Antibody Fv designs against a HigA family antidote protein

The target is a bacterial HigA family addiction module antidote protein.

Target sequence: MLPKHREPSHPGEILQDILEGAEITQQEAADRMGMPFQRVNSIVRRRRGVTADTALLLSALTKTTPEFWLNVQSTWDLWHALRARGGKVPRIRAIA

Starting Fv, numbered sequentially along each chain: VH: EVQLVESGGGLVKPGGSLKLSCAASGFTLSSYWNSWVRQSPEKRLEWVAEVNEDGSEIYYPDTLTGRFTISRDNAKNTLYLEMTSLRSEDTAMYYCASNYGRRNYWGQGTLVTVSA VL: DIVMTQSPSSLAVSVGEKVTMSCRSSQSSYGGVPIPVELAWFQQKPGQSPKMLIYWIFFRASGVPDRFTGSGSGTDFTLTISSVQAEDLAVYYCKQWNDPHTFGGGTKLEIK

Predicted structure:
């Protein structure tokens, strides 16, 4: 059974949309956050996920919370993990 | 300049069928997620169908699966909703909407009334 | 299905006042992952179709005035209007985009 939950947004897609709407380049965003341009670009291109340190920086840049960015990343990761398993949660005897 | 225009609504008896159209201008439907959302006389909003940019993902709520079908004709830049086995609770204003990040467009709606 | 509960159902305020309205989801996770992360707020003025104000919890849609802000986490989300204007008379709906998409029941804002 395939999962019914649609593919969630990657943090990079969200970051790209926000930067475009604010008319801020990836270079300027990198400069403000004190991180290399290549790291910002890799996130936008979906080649790099968001870690806790990156979530802190993104939340400050975008006036959001670090939890938001980590939740976006976790949703992306879980959806893809479930899709790789055909939408089925593993059946394991739970502890009491 | 951006515009979505729904059509095809009207009065239909229970058990009947209708096909709604939504013509887009000023933007390309296949660059957006496209959806149908209905609003009951009590003003409750309910999502009824969705299709992604390339048409590879189509979703419906379980309660409407098998009765409603979304489709898109990219050459005509038009979205469709085919409704069958209509019931009185399907009476609503039907809107089409398109979404991509910060951009979200809605039509003005087309009224569907299902009444004996 | 995720149920979105809005409160209050209605309120009336004077121009210039601050308004806060709430939206709560029945569920904070999907398979152990926090949701909703794709939470939006819509404004529907009398006789008009809905208009998106806020998407992804925090971000104003194109053309939305700065007086509208969104916030929240977990299951609790808030729309705030910092200084209400007469044109803000509307019903406000929250919506989550997980499958299935669900809307809240709405909060009606009236201007005294």
């Amino acid at each position: 059974m395939l999962p019914k939950h649609r593919e969630p947004s990657h943090p990079g897609e969200i970051l790209q949309d926000i930067l475009e709407g604010a008319e801020i380049t990836q270079q300027e965003a990198a400069d403000r956050m004190g991180m290399p341009f290549q790291r910002v670009n890799s996130i936008v291109r979906r080649r790099r996920g968001v870690t806790a340190d990156t979530a802190l920086l993104l939340s400050a840049l975008t006036k959001t919370t670090p939890e938001f960015w980590l939740n976006v990343q976790s949703t992306w990761d879980l959806w893809h993990a479930l899709r790789a398993r055909g939408g089925k949660v593993p059946r394991i005897r739970a502890i009491a | 300049e951006v515009q979505l225009v729904e059509s095809g609504g009207g009065l239909v008896k229970p058990g009947g069928s209708l096909k709604l159209s939504c013509a887009a201008s000023g933007f390309t439907l296949s660059s957006y997620w496209n959806s149908w959302v209905r609003q009951s006389p009590e003003k409750r909003l309910e999502w009824v169908a969705e299709v992604n940019e390339d048409g590879s993902e189509i979703y419906y709520p379980d309660t409407l699966t098998g009765r409603f079908t979304i489709s898109r004709d990219n050459a005509k830049n038009t979205l469709y909703l085919e409704m069958t086995s209509l019931r009185s609770e399907d009476t609503a204003m039907y809107y089409c909407a398109s979404n991509y990040g910060r951009r979200n467009y809605w039509g003005q709606g087309t009224l569907v009334t299902v009444s004996a | 299905d995720i149920v979105m509960t809005q409160s209050p159902s209605s309120l009336a305020v004077s121009v210039g006042e601050k308004v806060t309205m709430s939206c709560r989801s029945s569920q904070s996770s999907y398979g152990g992952v926090p949701i909703p992360v794709e939470l939006a707020w819509f404004q529907q003025k009398p006789g008009q179709s809905p208009k998106m104000l806020i998407y992804w919890i925090f971000f104003r849609a194109s053309g939305v005035p700065d007086r509208f802000t969104g916030s929240g986490s977990g299951t609790d989300f808030t729309l705030t209007i910092s200084s209400v204007q007469a044109e803000d008379l509307a019903v406000y709906y929250c919506k989550q985009w997980n499958d299935p998409h669900t809307f809240g029941g709405g909060t009606k804002l009236e201007i005294k």

All structures here are computed, and each change is judged from a model's assessment of the interface, with nothing measured.

The first variant combines VH R102T and VL P34N. VH Arg102, in CDR-H3, forms a salt bridge with the target's Asp17 and rests against its Glu20 and Gly21, while VL Pro34 only grazes the target. If these swaps were made, binding would probably be compromised. Both new residues make little contact and the pose shifts, so lost packing may be the cost. The starting Fv remains the working design.

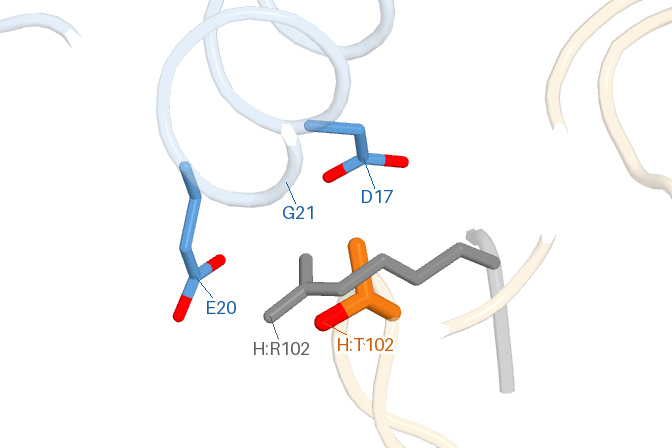
VH R102T beside target Asp17, Glu20 and Gly21, with the old side chain gray, the new one orange and target residues blue. Each close-up shows one of several predicted models, with close polar atoms joined by dashes; some don't hold up in repeat predictions, and the text doesn't count them.

Next come VH W33Y and VL F58N. VH Trp33 lies against target Arg6, and VL Phe58, in CDR-L2, against target Thr64 and Phe68. The bottom line is much poorer predicted binding. VH Tyr33 still reaches Arg6, but VL Asn58 loses hold and the Fv shifts. A small amide probably covers this largely nonpolar patch badly. Neither swap is kept.

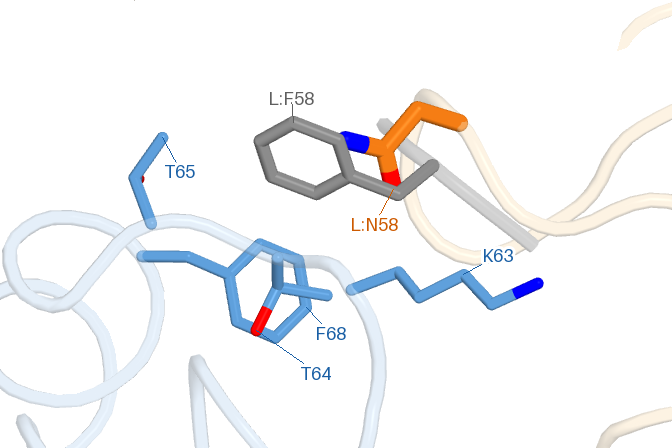
VL F58N with target Lys63, Thr64, Thr65 and Phe68.

VH G101D and R102P replace a glycine that brushes target Asp17 and the arginine that pairs with it. This mutant should bind about as well as the working design, which stays. VH Pro102 packs against Asp17, VH Asp101 finds no stable partner, and the pose moves. The salt bridge appears dispensable.

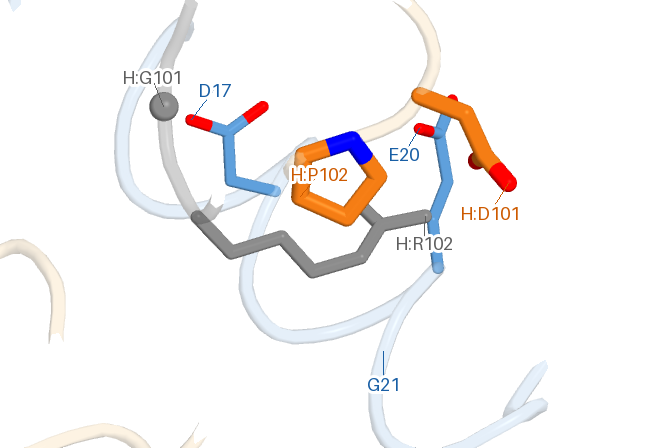
VH R102P and G101D with target Asp17, Glu20 and Gly21.

VH R102P is then paired with VL F58Y, at the ring covering target Thr64 and Phe68. Together they are predicted to improve affinity and become the working design. VL Tyr58 keeps both contacts, and VH Pro102 sits on target Glu20 and Gly21. VH Tyr100 now packs on Glu20 and VH Arg103 forms a salt bridge to it. Proline may steady the loop against this acidic helix, though its contribution is not isolated.

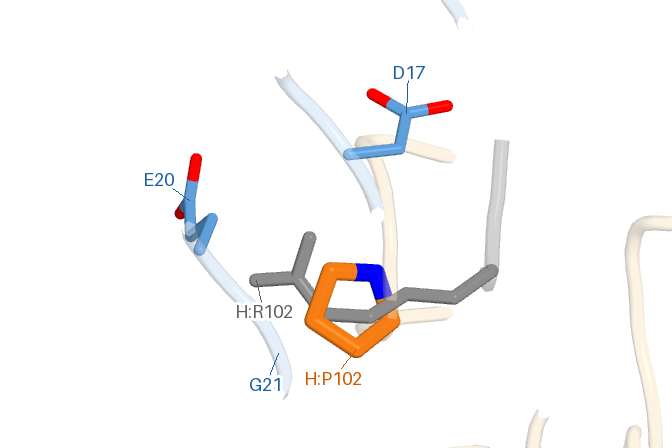
VH R102P with target Asp17, Glu20 and Gly21.

VH P102R restores the arginine over target Glu20 and Gly21, while VL P36D replaces a proline touching target Thr75. With these swaps, binding would probably suffer, so both are dropped. VH Arg102 bridges to target Asp17 and Glu20, and VL Asp36 hydrogen bonds to target Asn71. However, the pose shifts and VH Tyr100 and Arg103 let go of Glu20, which may outweigh the new bonds.

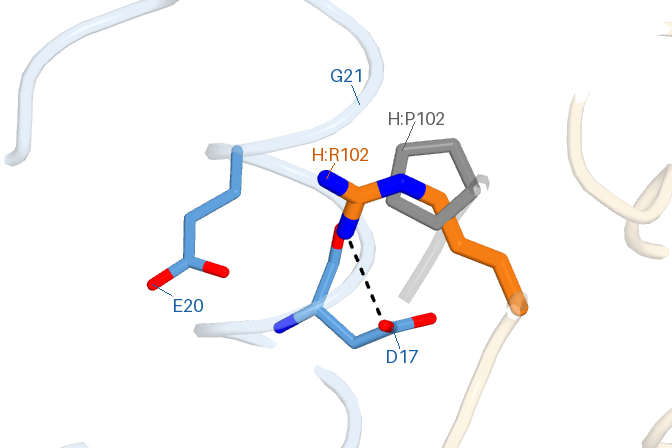
VH P102R with target Asp17, Glu20 and Gly21.

The next variant carries VL V37T and W56Y. VL Val37 contacts target Phe68 and Val72; VL Trp56 lies across target Ser9, Glu13 and Ile14 and hydrogen bonds to Asp17. The net prediction is poorer binding, and the working design stands. VL Tyr56 retains Ile14 and the Asp17 bond but leaves Ser9 and Glu13. VL Thr37 keeps its contacts and adds Ile14, though a hydroxyl may be costly among such hydrophobic neighbors.

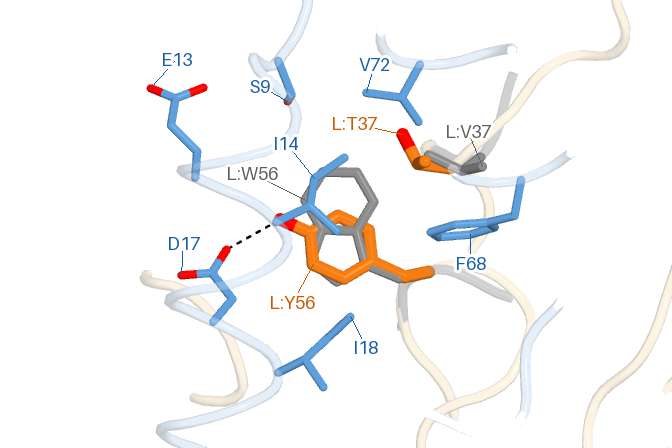
VL W56Y and V37T with target Ser9, Glu13, Ile14, Asp17, Ile18, Phe68 and Val72.

In CDR-L3, VL N98F and P100L replace an asparagine that skims target Pro3 and Arg6 and a proline with no lasting contact. This mutant should bind more avidly, and it becomes the working design. VL Phe98 gathers target Met1, Leu2, Pro3 and Thr75, while VL Leu100 meets His5. Burying the target's hydrophobic N-terminus is a likely source of the gain.

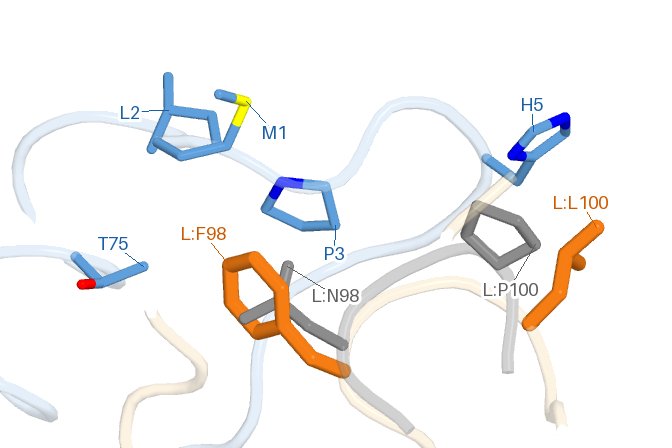
VL N98F and P100L with target Met1, Leu2, Pro3, His5 and Thr75.

VL P36A and F98I alter a proline now just brushing target Thr75 and the new ring on the N-terminus. The pair is predicted to weaken affinity sharply and is discarded. VL Ala36 makes no stable contact, and VL Ile98 only grazes target Pro3. Hydrophobicity alone seems insufficient without the ring's reach.

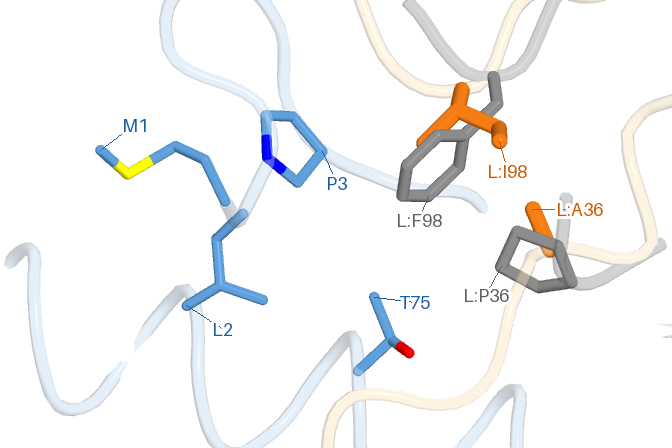
VL F98I and P36A with target Met1, Leu2, Pro3 and Thr75.

VL E38Y and W56I change the residues that hydrogen bond to target Ser9 and Asp17, respectively. Were both made, binding would probably be badly compromised. VL Tyr38 merely packs on Ser9, and VL Ile56 on target Ile14 and Phe68. Losing both hydrogen bonds plausibly explains the drop, and neither swap stays.

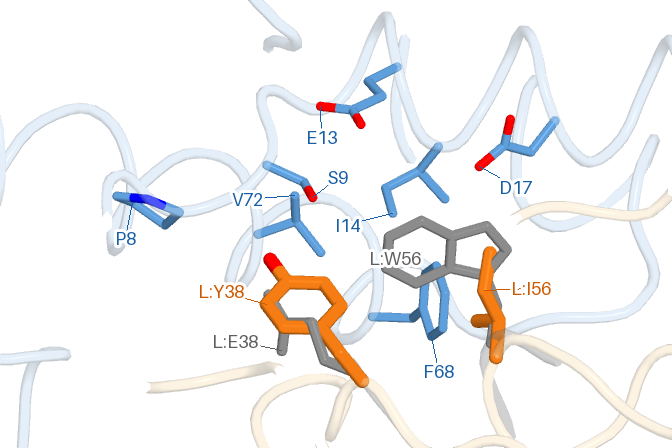
VL W56I and E38Y with target Pro8, Ser9, Glu13, Ile14, Asp17, Phe68 and Val72.

VL W56Y returns, again replacing the tryptophan across target Ser9, Glu13, Ile14 and Asp17, now with VL P34E at a position with no steady contact. The bottom line is improved predicted binding, making this the working design. VL Tyr56 holds Ile14 and Asp17, and VL Glu34 only brushes target Met1. VL Val37 gains Ile14, VH Pro102 gains Asp17, and VH Tyr100 regains Glu20. The smaller ring may let its neighbors settle closer. That casts suspicion on V37T in the earlier pairing, although the background also differs.

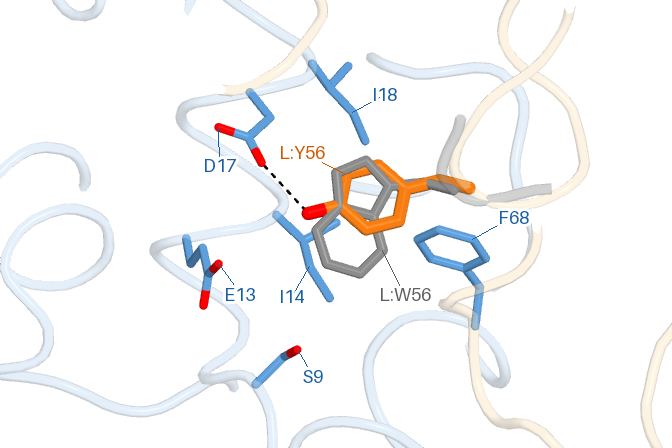
VL W56Y with target Ser9, Glu13, Ile14, Asp17, Ile18 and Phe68.

VH P102Y and VL F98S replace the proline on target Asp17, Glu20 and Gly21 and the ring on the N-terminus. The mutant should bind less avidly than the working design and is set aside. VH Tyr102 misses Asp17, VH Tyr100 and Arg103 lose Glu20, and VL Ser98 hardly reaches the target. Either site could account for the decline.

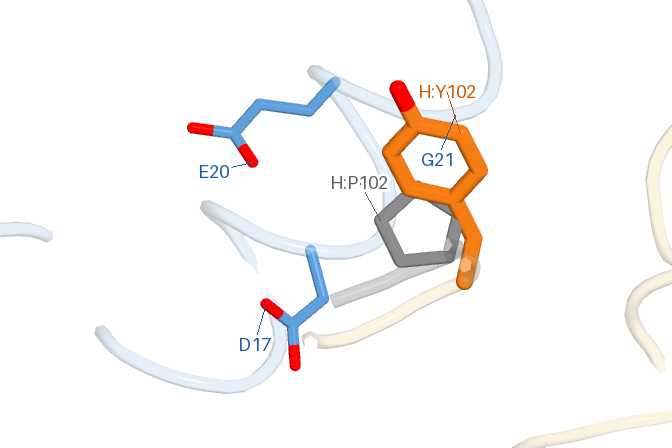
VH P102Y with target Asp17, Glu20 and Gly21.

VH P102K changes the same proline, while VL Y56W reverts the tyrosine on target Ile14 and Asp17. These swaps are expected to weaken affinity and are not kept. VH Lys102 forms a salt bridge with target Glu23, and VL Trp56 recovers Ser9 and Glu13. Yet VH Tyr100 and Arg103 again release Glu20, and VL Val37 leaves Ile14, suggesting that the surrounding fit matters more than an added charge pair.

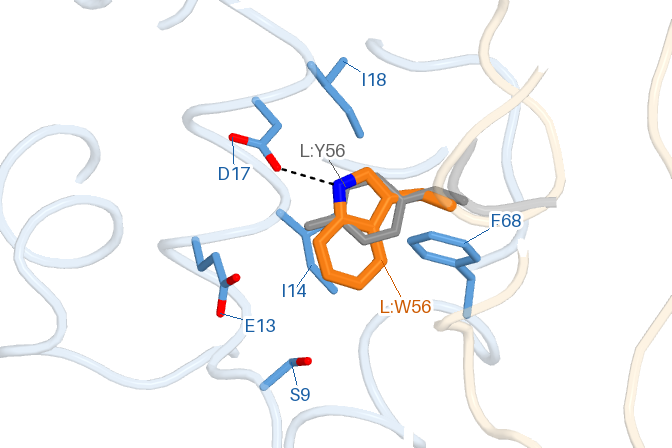
VL Y56W with target Ser9, Glu13, Ile14, Asp17, Ile18 and Phe68.

VL F59Y and D99E follow. VL Phe59 packs against target Ile18, Thr62 and Thr64. VL Asp99 lies along target Pro3, Lys4 and His5, hydrogen bonding to the backbone of the last two and to the His5 side chain. With these swaps, binding would probably fall steeply, so the working design holds. VL Glu99 preserves those contacts, while VL Tyr59 trades packing on both threonines for a bond to the Thr62 backbone. VH Glu53 also nears the like-charged target Glu13, though it pairs with Arg46. The added hydroxyl may fit poorly, but the contacts do not fully explain so large a loss.

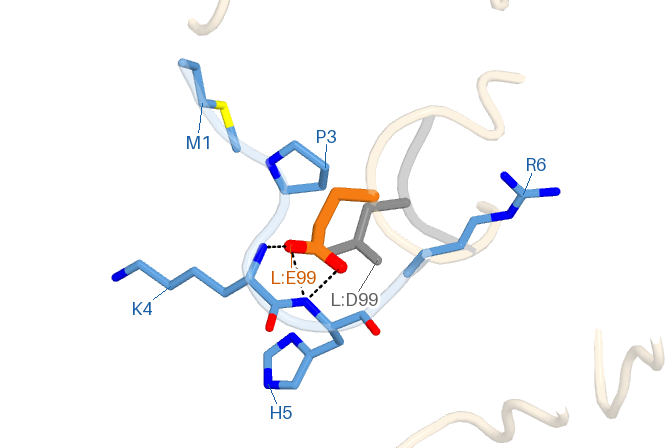
VL D99E with target Met1, Pro3, Lys4, His5 and Arg6.

VL E38T and Y55T replace the hydrogen bond partner of target Ser9 and a framework tyrosine skimming target Asp17 and Gly21. The net prediction is poorer binding, and both are dropped. VL Thr38 only grazes Ser9, VL Thr55 loses contact, and CDR-H3 slips off target Glu20. Threonine is probably too short to hold the Ser9 bond.

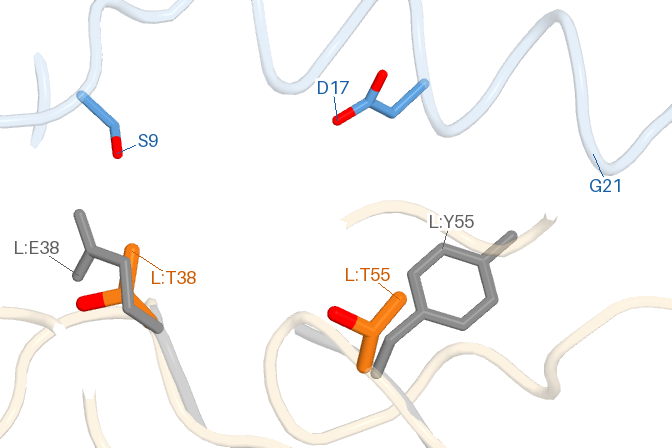
VL E38T and Y55T with target Ser9, Asp17 and Gly21.

VH Y100R and VL D99Y change the ring on target Glu20 and the aspartate bonded to target Lys4 and His5. This mutant should bind less tightly and is not adopted. VH Arg100 gains a salt bridge to Glu20, but VL Tyr99 only packs on target Met1 and Pro3. The lost hydrogen bonds are the likelier cost.

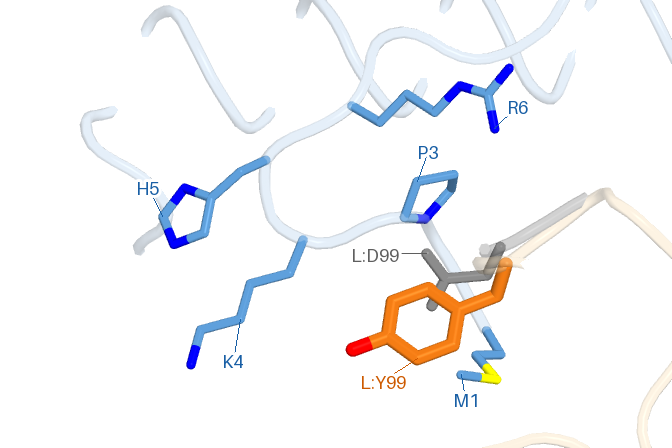
VL D99Y with target Met1, Pro3, Lys4, His5 and Arg6.

VL Y56D and D99Q alter the tyrosine on target Ile14 and Asp17 and that same aspartate. Predicted affinity weakens greatly, and the working design is unchanged. The model cannot place this Fv reliably, so its contacts are unknown. An acid facing Asp17 could be repelled, and glutamine removes the charge beside the target's basic Lys4.

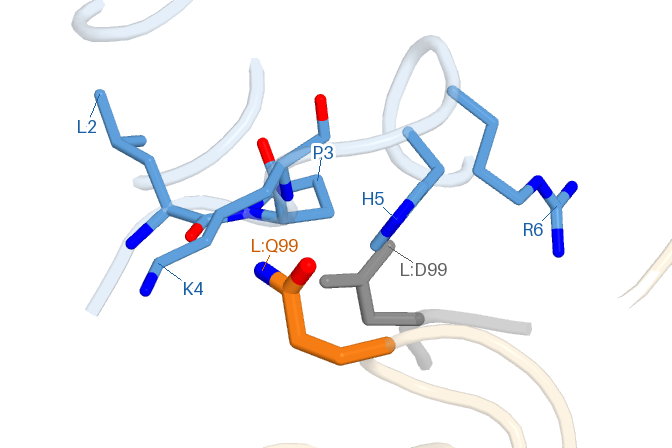
VL D99Q, laid onto the earlier design's pose, with target Leu2, Pro3, Lys4, His5 and Arg6.

VL V33I and Y58I replace residues resting on target Met1 and Phe68, respectively. If they were made, binding would probably be about the same, and they are not carried forward. VL Ile33 keeps Met1, while VL Ile58 only brushes target Lys63 and Thr64. A ring at VL 58 thus seems optional in this background.

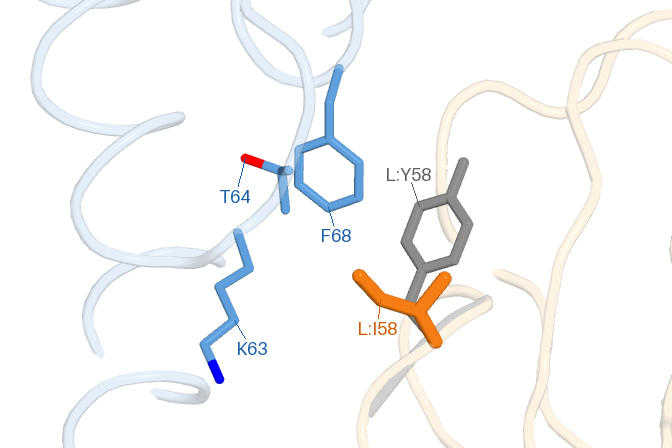
VL Y58I with target Lys63, Thr64 and Phe68.

The best design overall carries VH R102P and VL P34E, W56Y, F58Y, N98F and P100L. It is predicted to bind far better than the starting Fv, with a confidently modelled interface.

Final sequence: VH: EVQLVESGGGLVKPGGSLKLSCAASGFTLSSYWNSWVRQSPEKRLEWVAEVNEDGSEIYYPDTLTGRFTISRDNAKNTLYLEMTSLRSEDTAMYYCASNYGPRNYWGQGTLVTVSA VL: DIVMTQSPSSLAVSVGEKVTMSCRSSQSSYGGVEIPVELAWFQQKPGQSPKMLIYYIYFRASGVPDRFTGSGSGTDFTLTISSVQAEDLAVYYCKQWFDLHTFGGGTKLEIK

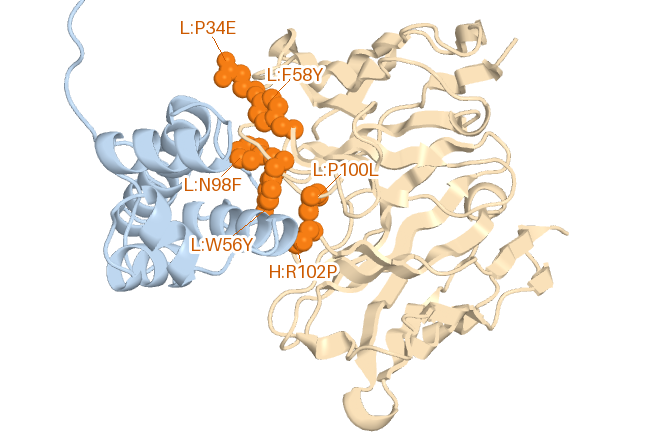
The final complex, with the target pale blue, the Fv pale orange and side chains that differ from the start as orange spheres.

Because the swaps came in pairs, preferences at single positions are inferences. At the target's N-terminus, the predictions favor a large aromatic at VL 98 over Met1, Leu2 and Pro3, leucine at VL 100 against His5, and aspartate at VL 99 bonded to Lys4 and His5. On the nonpolar surface of target Ile14, Ile18, Thr62, Thr64, Phe68 and Val72, they favor VL Val37, VL Phe59 and a bulky, largely hydrophobic residue at VL 58. Target Ser9 and Asp17 are best served by hydrogen bonds from VL Glu38 and Tyr56, and Glu20 by VH Tyr100 and Arg103, with proline at VH 102.

The predictions argue against shrinking VL 98, adding polarity at VL 37 or 59, putting asparagine at VL 58 or an acid at VL 56, and giving up the hydrogen bonds at VL 38, 56 or 99. They also discourage adding salt bridges to the acidic helix at the expense of the existing CDR-H3 fit.